# Nanobody mutations against UPF0235 protein MICA_1917

The target is UPF0235 protein MICA_1917 from Micavibrio aeruginosavorus.

Target sequence: MARNNDLNGAVLHIRLSPGASSDGFRGWMTDEQGRDVLKISVTAIAENGKANEALIKLLSKTLKHPKTAIEIRSGHTDRNKVLYFDGLAADTLASRLPR

Starting nanobody, numbered sequentially rather than by an antibody scheme: QVQLQESGGGLVQAGGSLRLSCAASGRLGSIDSNGWYRQAPGKERELVATINNGGSTNYADSVRGRFTIARDNAKNTVYLQMNSLNPEDTAVYYCNAYVLNPRSRLYQLYWGQGTQVTVSS

In silico complex, binder last:
Amino acid sequence: MARNNDLNGAVLHIRLSPGASSDGFRGWMTDEQGRDVLKISVTAIAENGKANEALIKLLSKTLKHPKTAIEIRSGHTDRNKVLYFDGLAADTLASRLPR
Amino acid sequence: QVQLQESGGGLVQAGGSLRLSCAASGRLGSIDSNGWYRQAPGKERELVATINNGGSTNYADSVRGRFTIARDNAKNTVYLQMNSLNPEDTAVYYCNAYVLNPRSRLYQLYWGQGTQVTVSS
């Protein structure tokens, strides 16, 4: 349910590699539009939403942010995804992510 | 921080028109884009229209040709002109702003509180 200021959140552009040998963060890249994109690997395969679930779980733990406050805004079936973190400031998100 | 306030909603007869406004205040850094979304009871919030920094617009198929998004940079306000309204347009309308944070180089999404639009037959 939409609430005052509860809809404000940080946005992260990522590139997901499912079916990897380990979960983890694989550094930053720049997309064609000059945006910073974080490369992320998960061991879960791209099947029945398993990779997306693993992605959200990894990010929730790393950022100390509830899974229910993490939304895939675009790219549900695409390796390039836009994530939204409800109630998280962009500076806080940046400080909690690996370089 | 950016705060967004919608206004202009109300009750209108089918075939009528309304103009929604979304006024931005606070630390008005680099707003990269604005959007209008709507949510009818029991449905997920859906995209209605977007406008980017360069003036390029995008519309949902259901509103194309009837709705127009525009931005007035002098007033820091984005508008949604809604013409030829029908009952299926009844929803709470929300505006948003997508803002680049220059320190973190990450984006922050801000949402307004919403304004009700009700279209009667």

All structures and binding outcomes here are computed predictions, not assay measurements.

## Variant 1: Y98F and S104P

What happens when Y98F removes a hydroxyl from the nanobody's CDR3 loop and S104P stiffens that loop?

Result: The variant scores far below the starting design, which remains the incumbent. Originally, Tyr98 rests against the target's Val11 and hydrogen-bonds to its His13, while Ser104 grazes the target helix at Ala90, Asp91 and Ala94. Phenylalanine cannot make that hydrogen bond, and proline restricts the backbone, but no reliable pose emerges and neither mutation can be singled out.

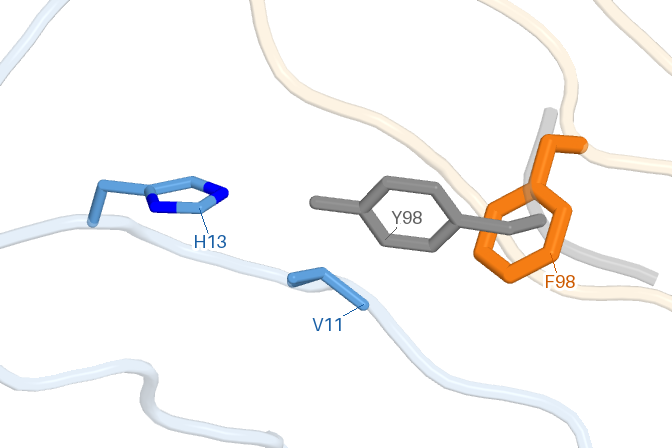
Y98F is shown with target Val11 and His13, with the old side chain gray, the new one orange and target residues blue. Only one of the repeated predictions is pictured each time, with dashes for its possible hydrogen bonds; a bond that most other predictions lack is treated as absent in the text.

## Variant 2: R103S and R105G

How does the nanobody fare when R103S and R105G remove positive charge from CDR3?

Result: The pair is predicted to diminish binding and is dropped. Arg103's salt bridge to target Asp91 becomes a serine hydrogen bond, and Arg105's bridge to target Asp36 gives way to a glycine with no lasting contact. Binder Asn101 gains packing on target Ala90, which probably cannot make up for the lost charge pairing.

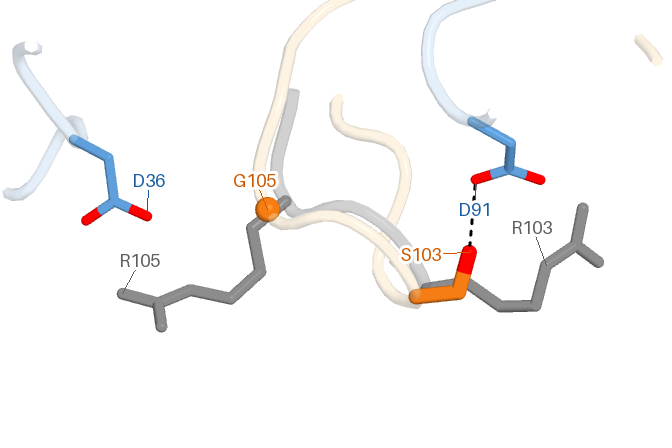
R103S and R105G are shown with target Asp36 and Asp91.

## Variant 3: S104D

What does a negative charge in CDR3, introduced by S104D, do?

Result: The modelled interaction gets weaker, so the incumbent stays. Ser104 lies lightly against the target's Ala90, Asp91 and Ala94, whereas the aspartate variant cannot be placed with confidence. Repulsion from Asp91 is a plausible cause, though no dependable structure supports it.

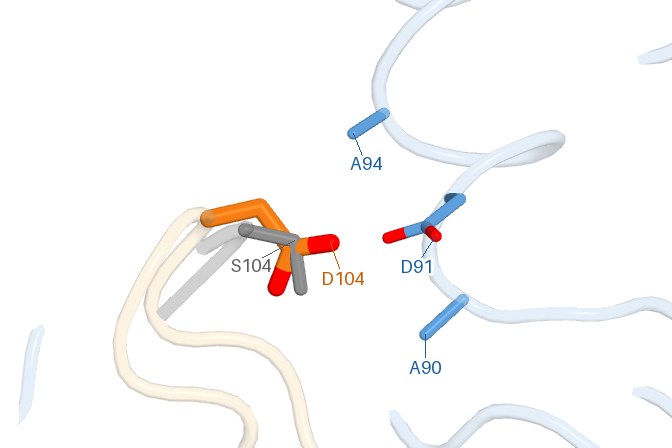
S104D is shown with target Ala90, Asp91 and Ala94.

## Variant 4: Y98W

How does Y98W, which enlarges an aromatic ring in CDR3, compare?

Result: This variant is predicted to bind more weakly and is discarded. Tryptophan keeps tyrosine's contact with target Val11 and reaches Val82, but loses the hydrogen bond to His13. The backbone of framework Trp111 also loses its bond to target Asn8, suggesting that the larger ring disturbs the fit nearby.

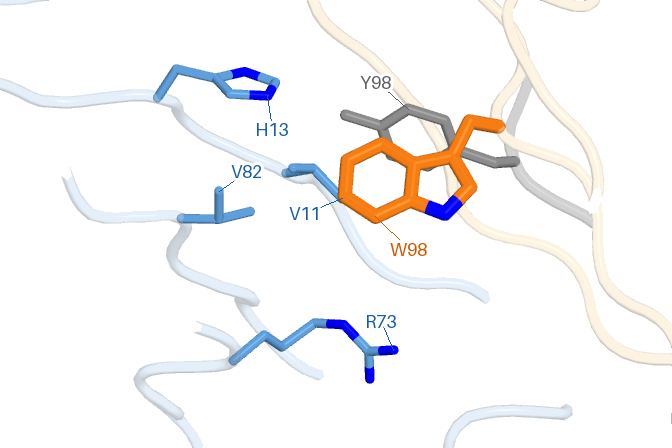
Y98W is shown with target Val11, His13, Arg73 and Val82.

## Variant 5: Q108L and Y110Q

What follows when Q108L and Y110Q swap polar and hydrophobic character near the end of CDR3?

Result: The modelled interaction gets much weaker, and the incumbent stands. Gln108 lies against the target's Gly9, Ala89 and Ala90 and hydrogen-bonds to the backbone of Gly9, Leu88 and Ala90; Tyr110 leans on target Asn8. Leucine's side chain cannot form such bonds, and glutamine lacks tyrosine's flat ring. Either could matter, but the variant yields no trustworthy pose.

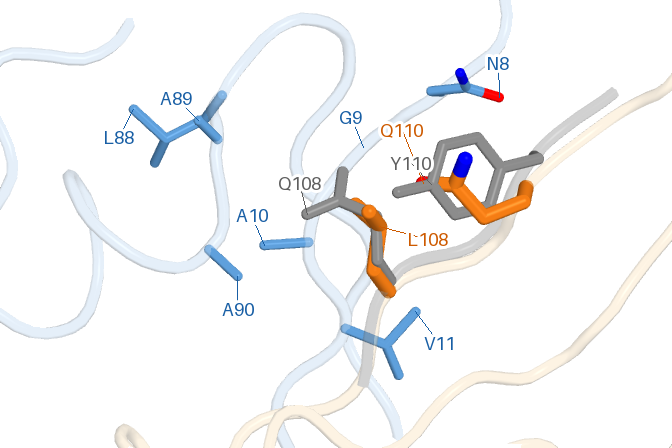
Q108L and Y110Q are shown with target Asn8 through Val11 and Leu88 through Ala90.

## Variant 6: L109W

What is the effect of L109W, which puts a broad aromatic ring into CDR3?

Result: The mutation is predicted to boost binding, and this variant becomes the incumbent. Like leucine, Trp109 pairs its backbone with target Gly9 and sits against target Tyr84. Neighbouring Gln108 gains contact with target Ala10 but loses its bonds to the Gly9 and Leu88 backbone. These changes do not clearly explain the gain, although a ring may cover Tyr84 more fully.

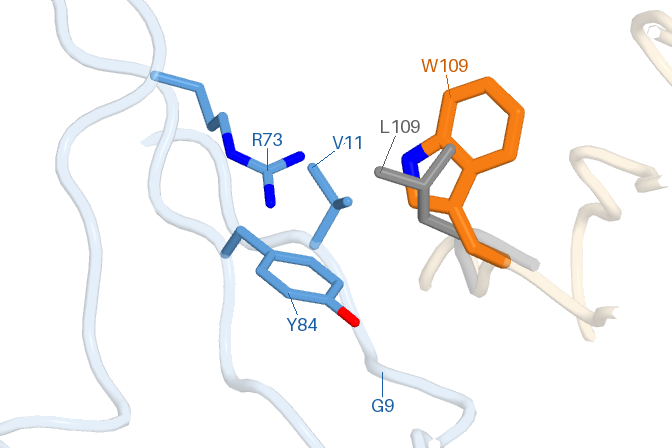
L109W is shown with target Gly9, Val11, Arg73 and Tyr84.

## Variant 7: N101R and W109Y

How does CDR3 respond to a long cationic side chain from N101R and a smaller ring from W109Y?

Result: The variant scores above the incumbent and replaces it, carrying both mutations forward. Asn101's hydrogen bond to target Asp91 gives way to Arg101 lying against target Ala90. Binder Ser104 now nestles against Asp91, hydrogen-bonding through backbone and side chain. Tyr109 keeps the Gly9 and Tyr84 contacts and adds target Val11. The fit appears closer on both helix and strand, but this comparison cannot divide the credit.

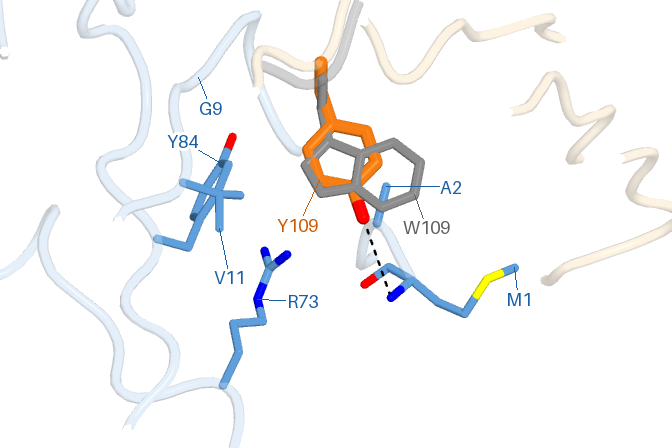
W109Y is shown with target Met1, Ala2, Gly9, Val11, Arg73 and Tyr84.

## Variant 8: S104I

What happens when S104I makes a small polar CDR3 residue branched and hydrophobic?

Result: Predicted binding becomes far weaker, so serine stays. Isoleucine touches the target's Ala90 and Ala94 but loses serine's hydrogen bonds to Asp91. The nanobody shifts, and its Leu106 leaves target Trp28. New salt bridges, from binder Asp32 to target Arg35 and binder Arg101 to target Asp91, do not compensate. The site seems to suit a small hydrogen-bond donor.

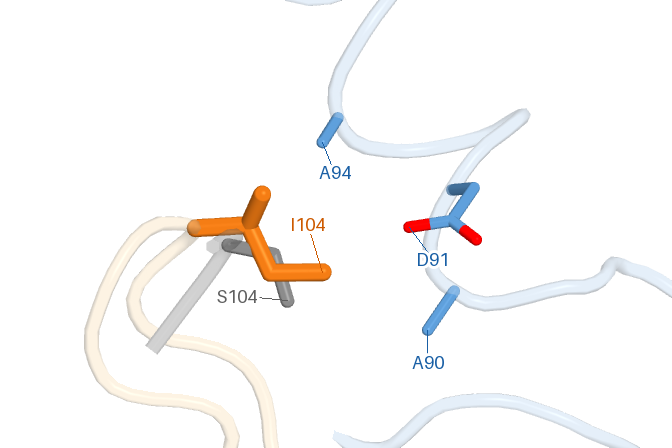
S104I is shown with target Ala90, Asp91 and Ala94.

## Variant 9: Y98F and Y107L

What comes of replacing CDR3 tyrosines with purely hydrophobic residues through Y98F and Y107L?

Result: The variant scores below the incumbent and is set aside. In a shifted pose, Phe98 no longer holds target Val11. Leu107 touches target Ala90, abandoning tyrosine's backbone pairing with Val11 and packing on Arg35. Binder Arg105 and Leu106 also lose their grip on target Asp36 and Trp28, respectively. The loop appears to slip out of register, though either mutation could be responsible.

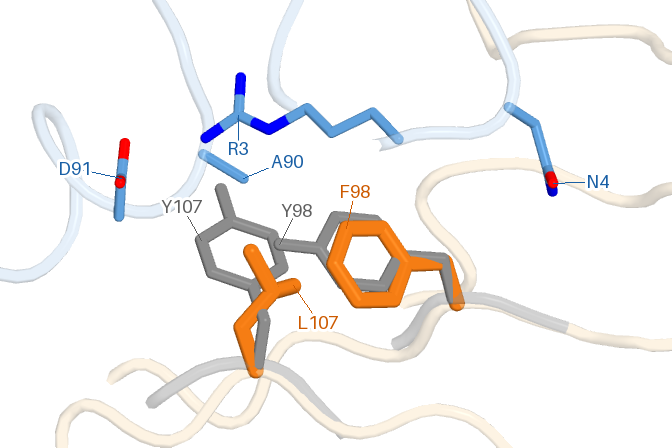
Y107L and Y98F are shown with target Arg3, Asn4, Ala90 and Asp91, with the old binder overlaid on the new pose.

## Variant 10: R105L

How does R105L, trading charge for a hydrophobic side chain in CDR3, turn out?

Result: It is predicted to diminish binding sharply and is not kept. Arg105 lies against target Asp36 and forms a salt bridge with it, whereas leucine only brushes it. Adjacent Leu106 loses the target's Leu12 and Trp28. The bridge probably helps seat this hydrophobic neighbour, consistent with the decline in variant 2, which also lacks Arg105.

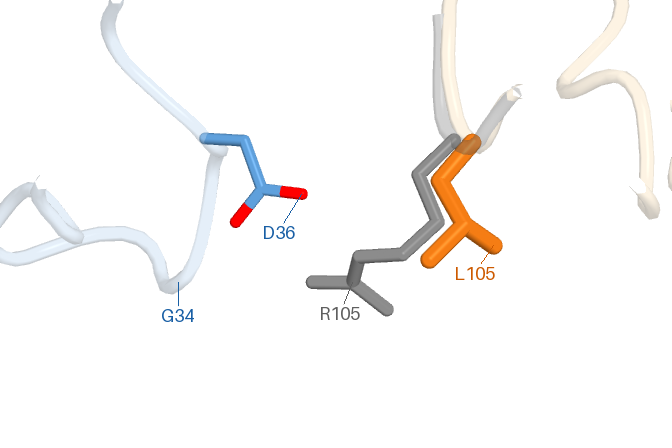
R105L is shown with target Gly34 and Asp36.

## Variant 11: R101N

What happens when R101N restores the original CDR3 asparagine while Tyr109 stays?

Result: The modelled interaction gets weaker, so Arg101 is retained. Asparagine trades packing on target Ala90 for a hydrogen bond to Asp91, and binder Arg103 regains its salt bridge to that aspartate. However, Ser104 loses its backbone bond to Asp91, and Leu106 leaves target Leu12. This isolates a benefit of Arg101, perhaps in letting Ser104 settle against the helix.

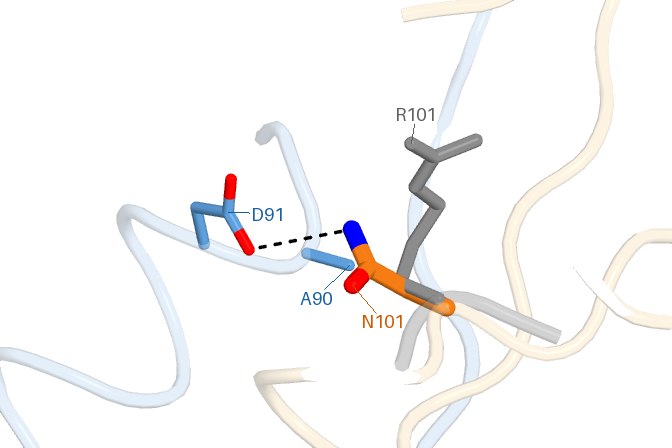
R101N is shown with target Ala90 and Asp91.

## Variant 12: Q108M and Y109L

How do Q108M and Y109L, adjacent hydrophobic replacements in CDR3, perform?

Result: The variant is predicted to bind far more weakly, leaving the incumbent unchanged. Met108 spreads across target Asn8, Gly9, Ala10, Ala89 and Ala90 but lacks glutamine's bond to the Ala90 backbone. Leu109 keeps target Gly9 and Tyr84 while exchanging Val11 for Arg73. The pose moves, and Ser104 loses its backbone bond to target Asp91. Broader packing apparently cannot replace the amide and ring together.

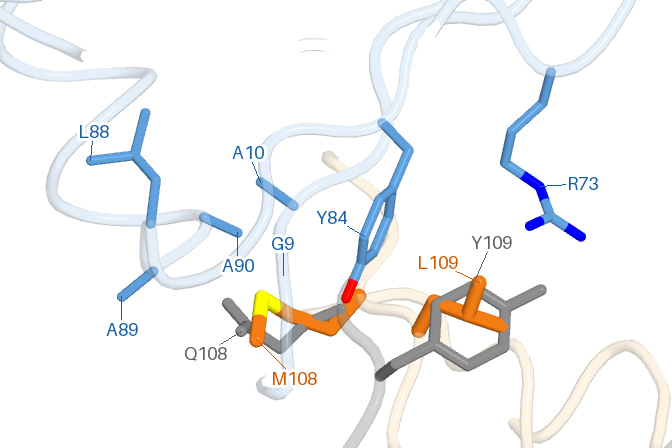
Q108M and Y109L are shown with target Gly9, Ala10, Arg73, Tyr84 and Leu88 through Ala90.

## Variant 13: R101P and Y107W

What results when R101P constrains CDR3 and Y107W enlarges one of its rings?

Result: This pair scores far below the incumbent and is dropped. In the incumbent, Arg101 rests on target Ala90, while Tyr107 pairs with the target's Val11 backbone and lies against Arg35. Proline may distort the loop, or tryptophan may crowd the strand, but the variant's placement is too uncertain to tell.

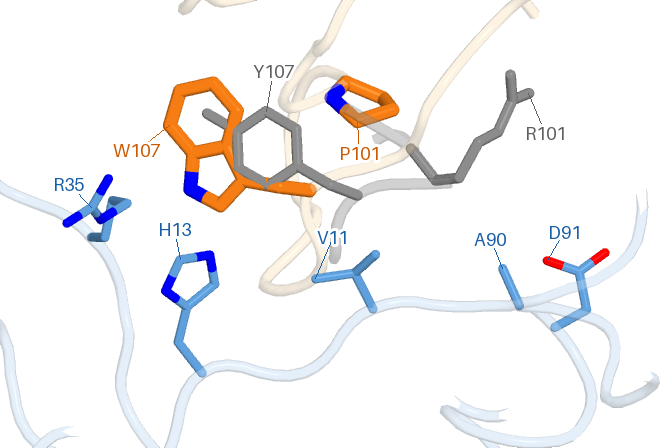
Y107W and R101P are shown with target Val11, His13, Arg35, Ala90 and Asp91.

## Variant 14: Y98L and S104K

What is the outcome when Y98L removes a CDR3 ring and S104K adds positive charge?

Result: Predicted binding falls steeply, and neither mutation is kept. Leu98 preserves the contact with target Val11, but Lys104 finds no stable partner, giving up serine's bonds to target Asp91 despite its complementary charge. The nanobody moves, breaking Tyr109's backbone pairing with target Gly9. Lysine may be too long here, though Y98L could also contribute.

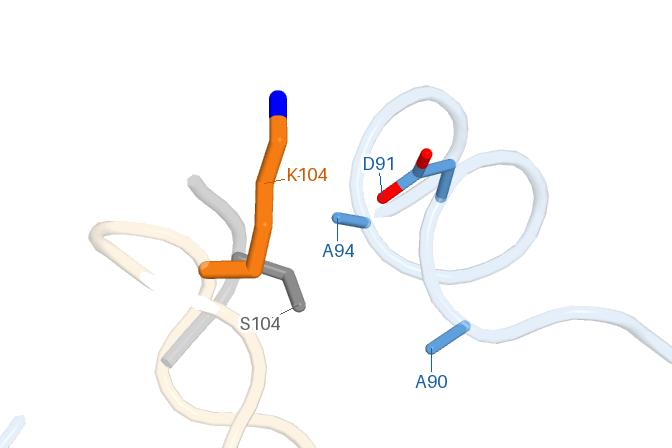
S104K is shown with target Ala90, Asp91 and Ala94.

## Variant 15: Y109R

How does Y109R, replacing a CDR3 ring with a flexible cation, compare?

Result: The modelled interaction gets much weaker, so tyrosine stays. Arginine keeps the backbone bond to target Gly9 and contact with Tyr84 but loses Val11, while binder Leu106 loses target Leu12. A positive charge probably suits this largely hydrophobic patch poorly, particularly with target Arg73 nearby.

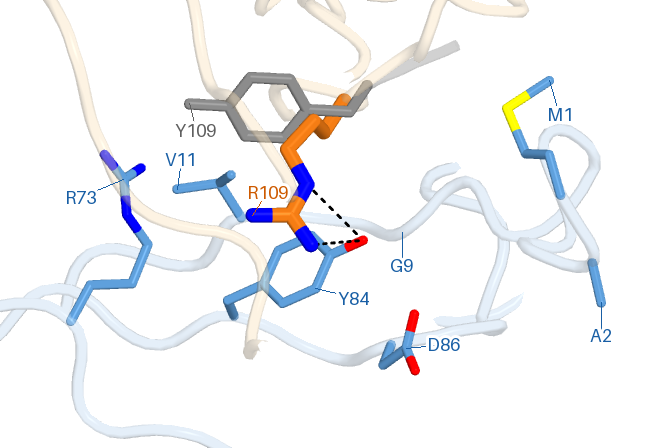
Y109R is shown with target Met1, Ala2, Gly9, Val11, Arg73, Tyr84 and Asp86.

## Variant 16: R101Y and Y107T

What happens when R101Y adds a ring to CDR3 and Y107T removes another?

Result: The combination is predicted to diminish binding greatly, and the incumbent holds. It replaces the residues lying against target Ala90 and Arg35, and no credible pose is found. Threonine is probably too short to cover Arg35 as tyrosine does, but the mutations' effects cannot be separated.

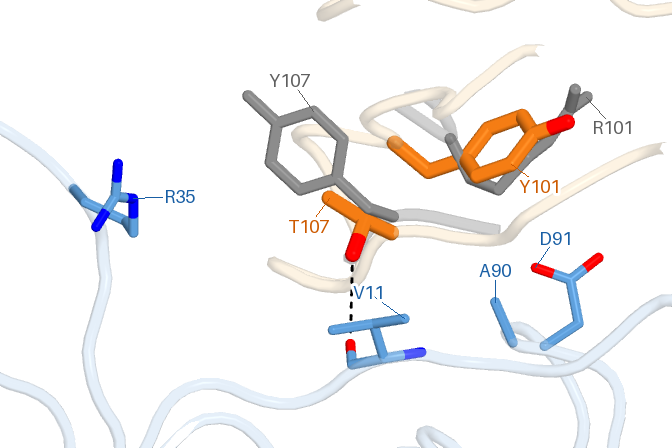
Y107T and R101Y are shown with target Val11, Arg35, Ala90 and Asp91.

## What the target wants from a binder

The best design is variant 7, which differs from the start by N101R and L109Y. It is predicted to bind far more tightly than the start, with a confidently modelled interface.

Final sequence: QVQLQESGGGLVQAGGSLRLSCAASGRLGSIDSNGWYRQAPGKERELVATINNGGSTNYADSVRGRFTIARDNAKNTVYLQMNSLNPEDTAVYYCNAYVLRPRSRLYQYYWGQGTQVTVSS

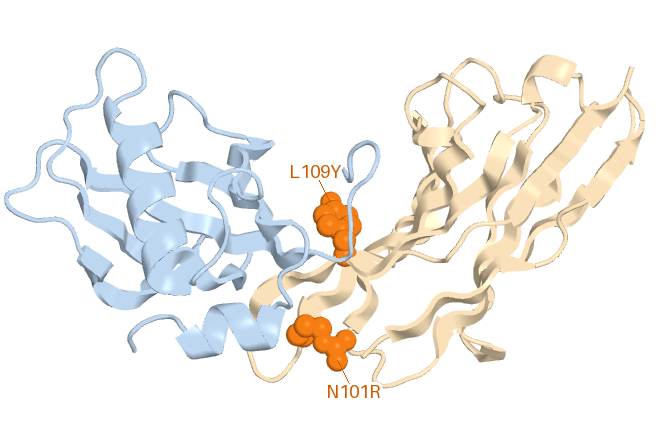
The whole final complex is shown with the target pale blue, the binder pale orange and side chains that differ from the start as orange spheres.

The predictions favor a CDR3 that runs along the target's strand, with Tyr107 and Tyr109 pairing backbone to backbone with Val11 and Gly9. Position 109 does best with an aromatic ring against target Tyr84. Binder Leu106, never mutated, supplies hydrophobic packing on target Leu12, Trp28, Leu93 and Ala94, while the framework touches target Asn4 and Asn8.

At the target's helix, the predictions favor arginine at 101 against Ala90 and a small serine at 104 bonding to Asp91. They also favor arginine at 105 opposite target Asp36, and tyrosine over tryptophan at 98. Tyr107, Gln108 and Tyr110 look worth keeping, though each is changed only alongside another mutation.

The models argue against bulk or negative charge at 104, loss of charge at 105 and arginine at 109. Extra contacts that come with a displaced pose are also best avoided, since every such variant scores below the incumbent.